# Reshaping a nanobody against a bacterial amidase

A phenylalanine sits in a loop near the start of our target chain, with a proline and an aspartate close by, offering a binder an aromatic ring with charge next door. The target is an N-acetylmuramoyl-L-alanine amidase from Paracoccaceae, possibly just one domain of it, and the binder is a nanobody. All the structures here are predictions, and every verdict on binding comes from a model's assessment of the interface, with nothing measured.

Target sequence: MIAFPSPNFSDRRGGALPSLIVIHYTAMASSAEARARLCAPEHEVSAHWLVSEAGQAEALVPEALRAWHAGAGAWAGITDVNSHSIGIELANTGSQPFPEPQMAALEDLLRGIMARWQIAPQGVIGHSDMAPLR

Starting nanobody: QVQLQESGGGLVQAGGSLRLSCAASGSTSIIYIFDWDRQAPGKQRELVATINLDGVAHYADSVKGRFTISRDNAKNTVYLQMNSLKPEDTAVYYCNAVTVDEGQYASKYWGQGTQVTVSS

Folding the sequences together gives this model.
């Protein structure tokens, strides 16, 4: 685990605690480009974790705090997904398979997060974009 | 334990200015976030302004352009500069602080509040 602190965080609204884990992929050429975007204040986006193609898990925002990864919208009646979730970004162009080391690191990371916050497997959600070559 | 001491509240005429301060003491934990909330009589407590450790600030729409939040990390102190005050800004203003232990556990601390009254 390596820390790359992002300035893009706030307090979770309404005293919310993480009850969801949302998995995204970056749709960018490299983890270094994704890190630069997620850690630049002008982009106003972030995640708690970035997992590189080589399986390096990088901590960007403390899990207790609100990262800015889900945008506007709702899931299962929850309208502020950012306040209720942990966001994980997988470095991938969106047109390549997810490398084995990245998926192994993701599994380890998920087990840790689920144990820390008592999140059941049903609370781990992803977008259809997790499928390679859509 | 973090203790928060607010100051700077009072009575001011509409169009006037006040500067609130809130000093944190009692712990060497890093304060990741300071908030100012307010609660007017008969209303729910609302977030007014927030500032994180890196100086990134956000404001409620009702105060944008009139209020400025800032912090002095060396003094563990947060400020709220309130300009162009309106009677609708009358409320008890609360300072809040958030610390994070080892990236996994947040503790939130509240001040006792300071009254701001804006007369017409």

Numbering runs sequentially along each chain, without an antibody scheme. At the outset, the nanobody's Tyr32 and Ile33 in CDR1 and Asn52 in CDR2 gather around that phenylalanine, the target's Phe9. In CDR3, Val100 meets the target's Leu65, and Lys108 pairs with its Asp11. This design is our first lead, and every substitution is made in the nanobody.

## 1. His58→Lys

We begin in CDR2 with His58→Lys, and predicted affinity stays about the same. Like the histidine, lysine lies against the target's Trp68, but it also brings a positive charge near the target's Arg66. Keeping the tryptophan contact may be enough to break even. The current lead stands.

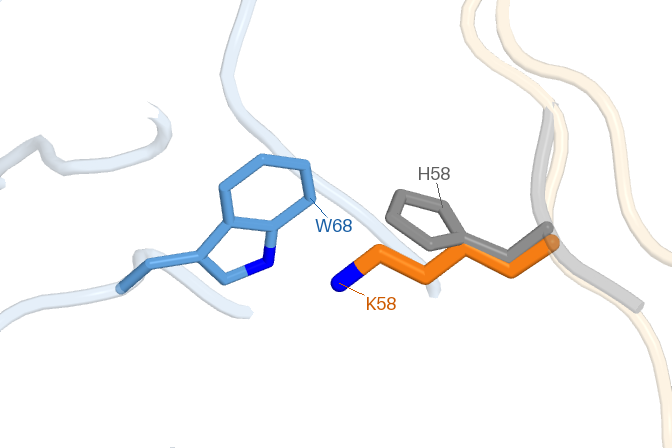
His58→Lys beside the target's Trp68, with the old side chain gray, the new one orange and target residues blue. These views use one predicted model apiece and draw its polar contacts as dashes; some don't hold up in repeat predictions, and the text doesn't count them.

## 2. Val98→Met and Gly103→Ile

Together, Val98→Met and Gly103→Ile in CDR3 are expected to hurt badly. Val98 only grazes the target's Asp11 and Leu65, and Gly103 has no consistent partner, yet the model can no longer place the nanobody reliably. Both substitutions add bulk, and we cannot separate their effects. We keep neither.

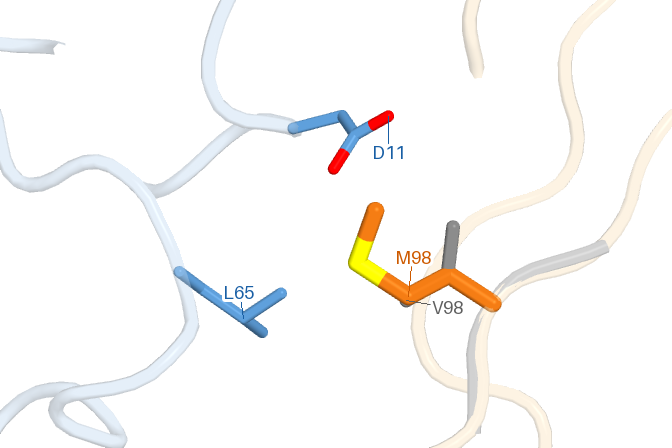
Val98→Met, overlaid on the earlier pose, near the target's Asp11 and Leu65.

## 3. Ile33→Gln and Leu53→Phe

Pair Ile33→Gln in CDR1 with Leu53→Phe in CDR2, and predicted affinity is far lower. Ile33 rests against the target's Phe9, Ser10 and Asp11, while Leu53 just brushes Phe9. The new design has no dependable binding mode. A polar amide may cover that loop poorly, or the added ring may crowd it. Both are dropped.

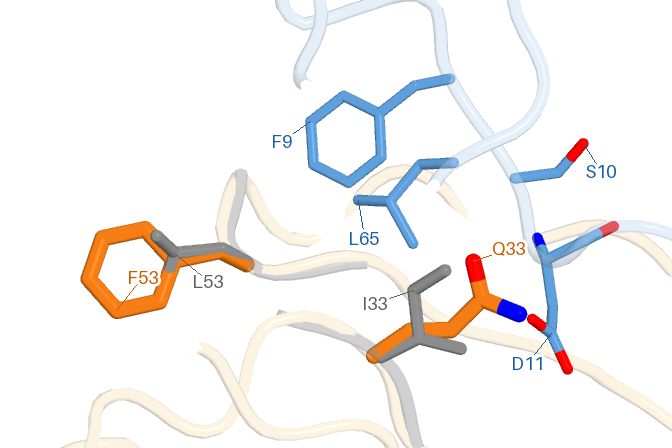
Ile33→Gln and Leu53→Phe, overlaid on the earlier pose, with the target's Phe9, Ser10, Asp11 and Leu65.

## 4. His58→Phe and Val98→Ala

His58→Phe with Val98→Ala is predicted to destabilize the complex severely. The original residues meet the target's Trp68 and, faintly, its Asp11 and Leu65; now the whole arrangement is uncertain. Phenylalanine removes the histidine's polarity and alanine leaves less bulk in CDR3, so either could be responsible. The current lead holds.

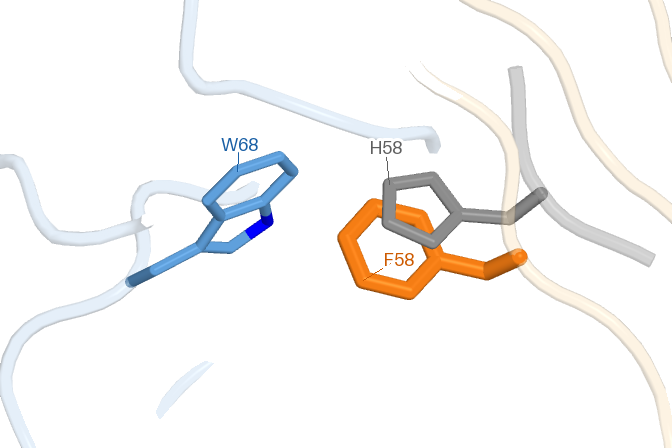
His58→Phe next to the target's Trp68.

## 5. Asn52→Ser

Asn52→Ser, in CDR2, is expected to hurt a great deal. The asparagine hydrogen-bonds to the target's backbone at Pro7 and Phe9 and also leans on Phe9. With serine, no convincing pose emerges. Its shorter side chain probably cannot reproduce the amide's bonds, so asparagine stays.

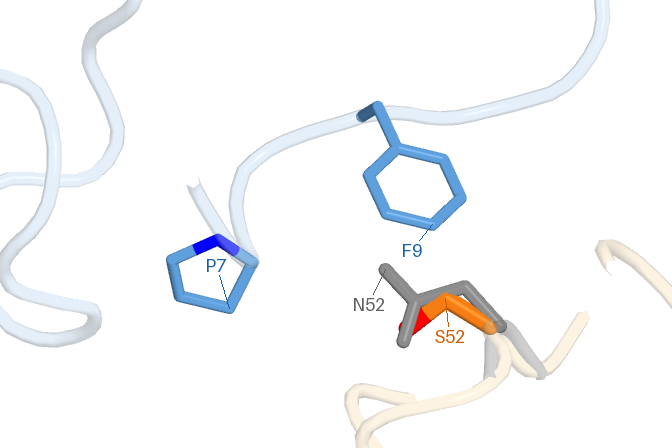
Asn52→Ser, overlaid on the earlier pose, beside the target's Pro7 and Phe9.

## 6. Gly103→Ala

With Gly103→Ala alone, predicted affinity falls sharply. The glycine makes no lasting target contact, so contacts do not explain why the docking becomes unreliable. Perhaps CDR3 needs a backbone shape that glycine adopts easily, or has no room for a side chain here. Either would also fit the isoleucine in design 2. We keep glycine.

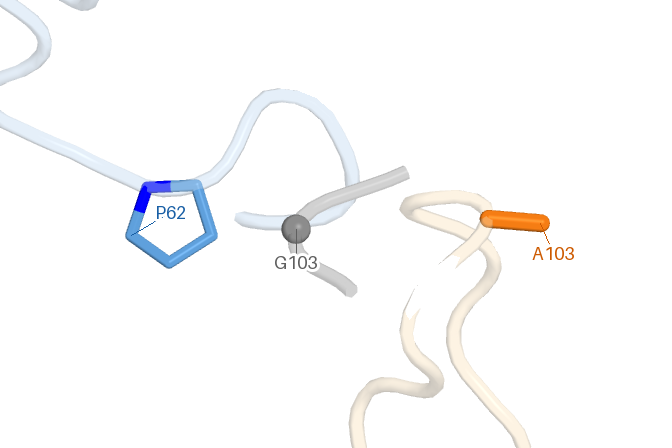
Gly103→Ala, overlaid on the earlier pose, near the target's Pro62.

## 7. Ile33→Leu and Gln104→Asn

The combination of Ile33→Leu and Gln104→Asn is predicted to be strongly destabilizing. Ile33 covers the target's Phe9 to Asp11, and Gln104 in CDR3 skims its Ala64 and Trp117. One substitution moves a branch and the other shortens an amide, yet the model loses confidence in the complex. Shape may matter here, though we cannot say at which position. Neither is retained.

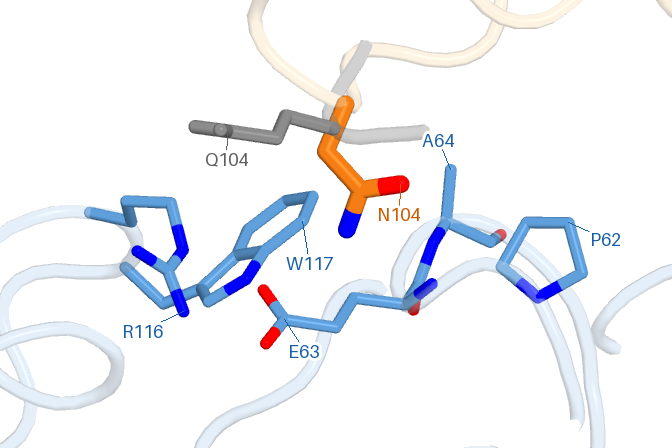
Gln104→Asn, overlaid on the earlier pose, among the target's Pro62, Glu63, Ala64, Arg116 and Trp117.

## 8. Leu53→Gly

Leu53→Gly is expected to hurt. The leucine's light touch on the target's Phe9 gives way to an uncertain pose. Glycine may loosen CDR2 right beside Asn52 and its hydrogen bonds. The current lead is unchanged.

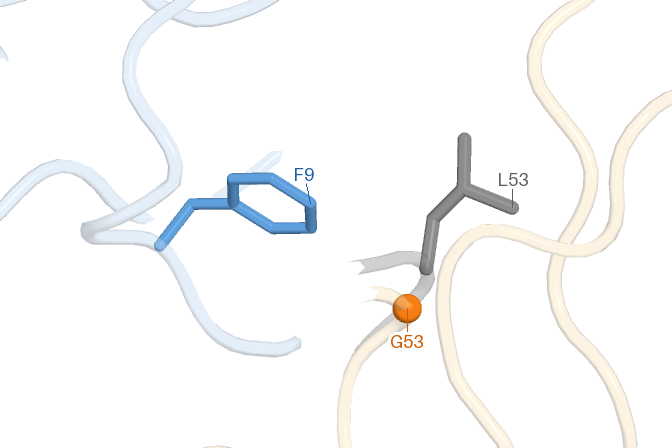
Leu53→Gly near the target's Phe9.

## 9. Leu53→Ile

For Leu53→Ile, predicted affinity is higher. Both side chains only brush the target's Phe9, so the contacts offer no explanation. Isoleucine branches close to the backbone and may steady the loop, which would fit the glycine result. This design becomes the current lead.

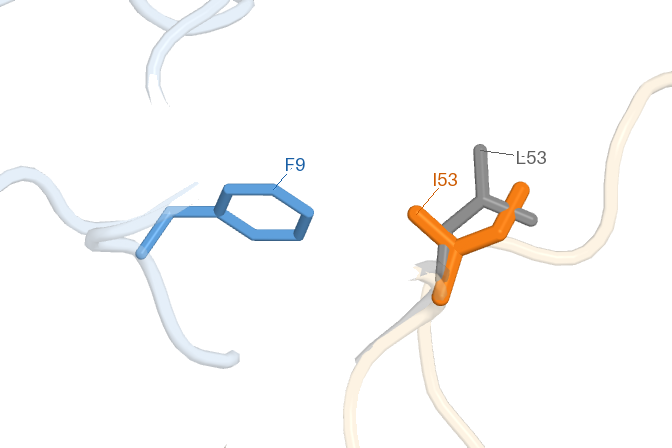
Leu53→Ile near the target's Phe9.

## 10. Tyr105→Ile

Tyr105→Ile in CDR3 is expected to make little difference. Tyrosine grazes the target's Ala64, Arg116 and Trp117, and isoleucine keeps only the Ala64 contact. Those glancing encounters apparently contribute little. The current lead keeps its tyrosine.

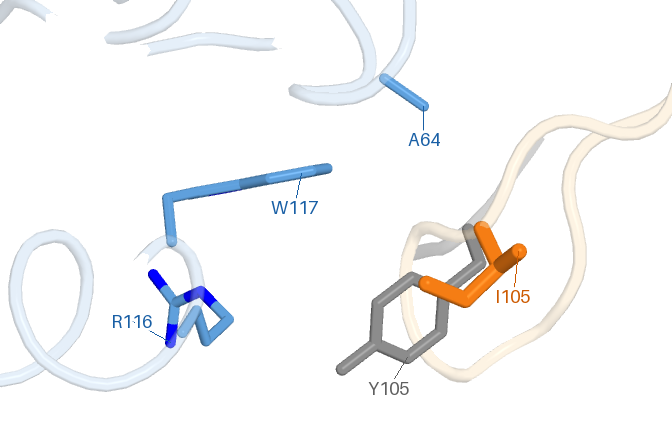
Tyr105→Ile with the target's Ala64, Arg116 and Trp117.

## 11. Tyr32→Leu

Back in CDR1, Tyr32→Leu is predicted to destabilize the complex greatly. The tyrosine nestles against the target's Phe9, Pro62 and Leu65, and with leucine the model finds no trustworthy placement. A broad ring probably spans this hydrophobic patch in a way leucine cannot. Tyrosine remains.

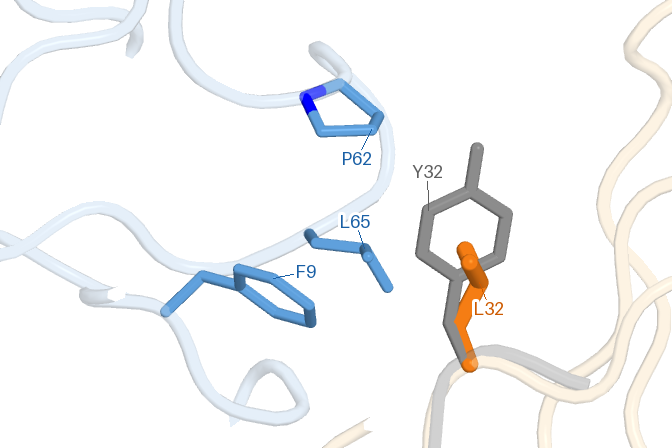
Tyr32→Leu, overlaid on the earlier pose, against the target's Phe9, Pro62 and Leu65.

## 12. Asp54→Phe and His58→Lys

Asp54→Phe and His58→Lys, both in CDR2, are together expected to help. Aspartate meets the target's Pro7, whereas phenylalanine reaches Phe9 as well. Lys58 preserves the contact with the target's Trp68 and this time forms a salt bridge with its Glu44. Both changes look chemically sensible, but this comparison cannot divide the credit. Both enter the current lead.

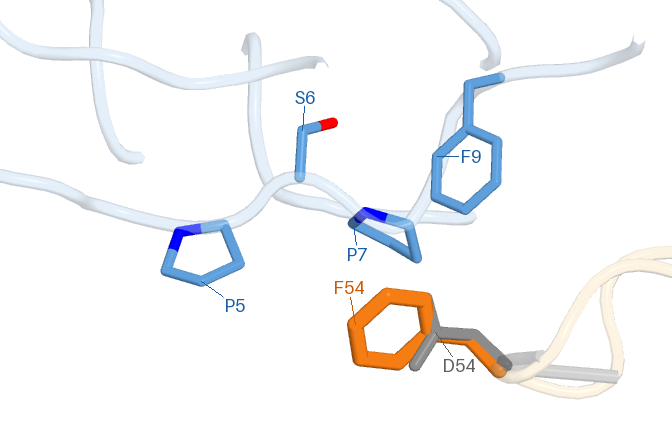
Asp54→Phe beside the target's Pro5, Ser6, Pro7 and Phe9.

## 13. Phe54→Asp

Restore the earlier residue with Phe54→Asp, and predicted affinity is lower. The contact with the target's Pro7 survives, but the one with Phe9 goes. Because Lys58 is present on both sides of the comparison, this isolates a benefit from the phenylalanine, which we keep.

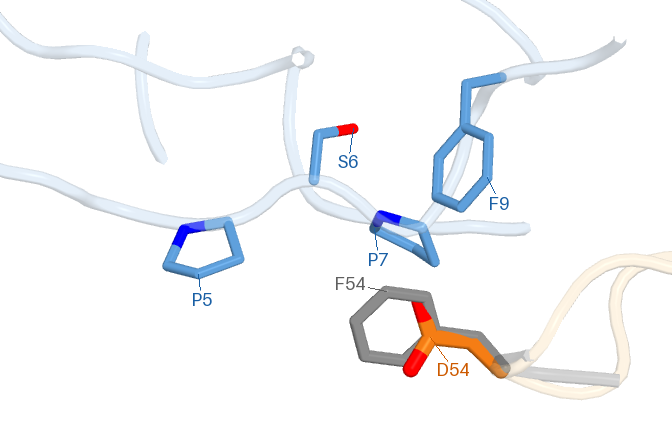
Phe54→Asp beside the target's Pro5, Ser6, Pro7 and Phe9.

## 14. Phe54→Glu

Phe54→Glu is predicted to destabilize the complex. Glutamate is longer than aspartate, but it too reaches the target's Pro7 and misses Phe9. The likely reading is that these nonpolar rings suit an aromatic partner better than a carboxylate. Phe54 stays.

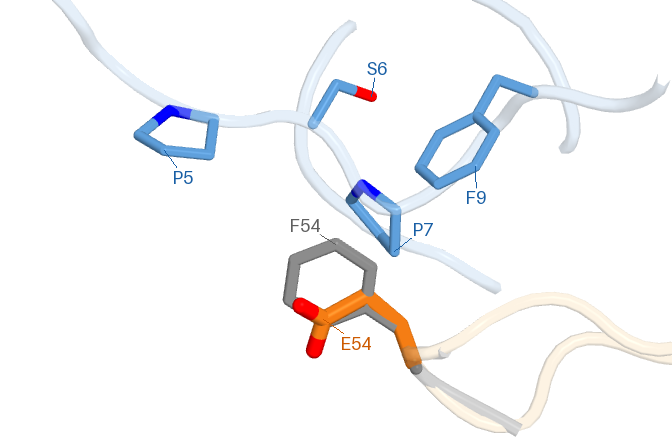
Phe54→Glu beside the target's Pro5, Ser6, Pro7 and Phe9.

## 15. Lys108→Arg

Lys108→Arg, in CDR3, is predicted to stabilize the complex. Arginine keeps the salt bridge to the target's Asp11 and adds a hydrogen bond to the backbone of its Arg12, plausibly because the guanidinium group can serve several partners. It also comes near the like charge of the target's Arg13. That residue, however, now forms salt bridges with the nanobody's Asp35 and Asp37 and lies against its Leu47, which may offset the repulsion. We carry Arg108 forward.

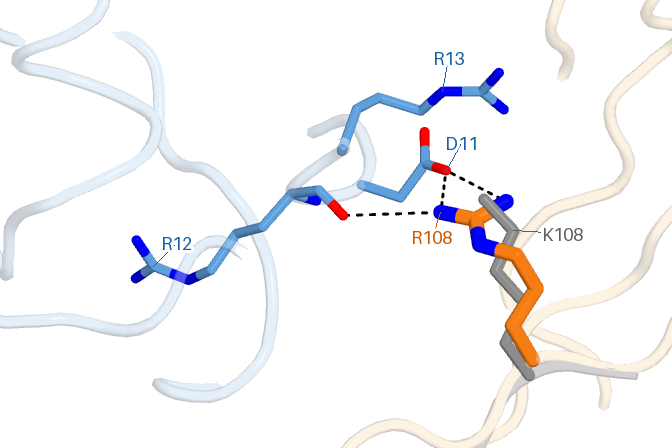
Lys108→Arg with the target's Asp11, Arg12 and Arg13.

## What this target wants

The best design overall carries Leu53→Ile, Asp54→Phe, His58→Lys and Lys108→Arg. Its predicted affinity is far higher than at the start, and its interface is modelled with confidence.

Final nanobody: QVQLQESGGGLVQAGGSLRLSCAASGSTSIIYIFDWDRQAPGKQRELVATINIFGVAKYADSVKGRFTISRDNAKNTVYLQMNSLKPEDTAVYYCNAVTVDEGQYASRYWGQGTQVTVSS

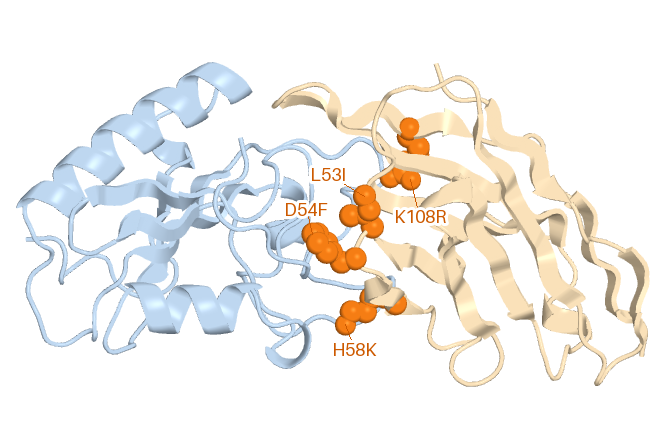
The final complex, with the target pale blue, the nanobody pale orange and side chains that differ from the start as orange spheres.

The predictions favor surrounding the target's Phe9. That means aromatic rings at nanobody positions 32 and 54, and an asparagine at 52 to bond with the target's backbone. Isoleucine is preferred at 53. Keeping Ile33 is prudent, although it is only ever changed in company.

At the charged stretch from the target's Asp11 to Arg13, they favor arginine at nanobody position 108, with Asp35 and Asp37 facing Arg13. The nanobody's Lys58 fits by the target's Glu44, Trp68 and Trp75, but has no demonstrated benefit of its own, and position 105 tolerates isoleucine.

They argue against leucine at 32, serine at 52, glycine at 53 and acids at 54. They also favor leaving Gly103 alone: even without a steady target contact, it does not tolerate an added methyl group.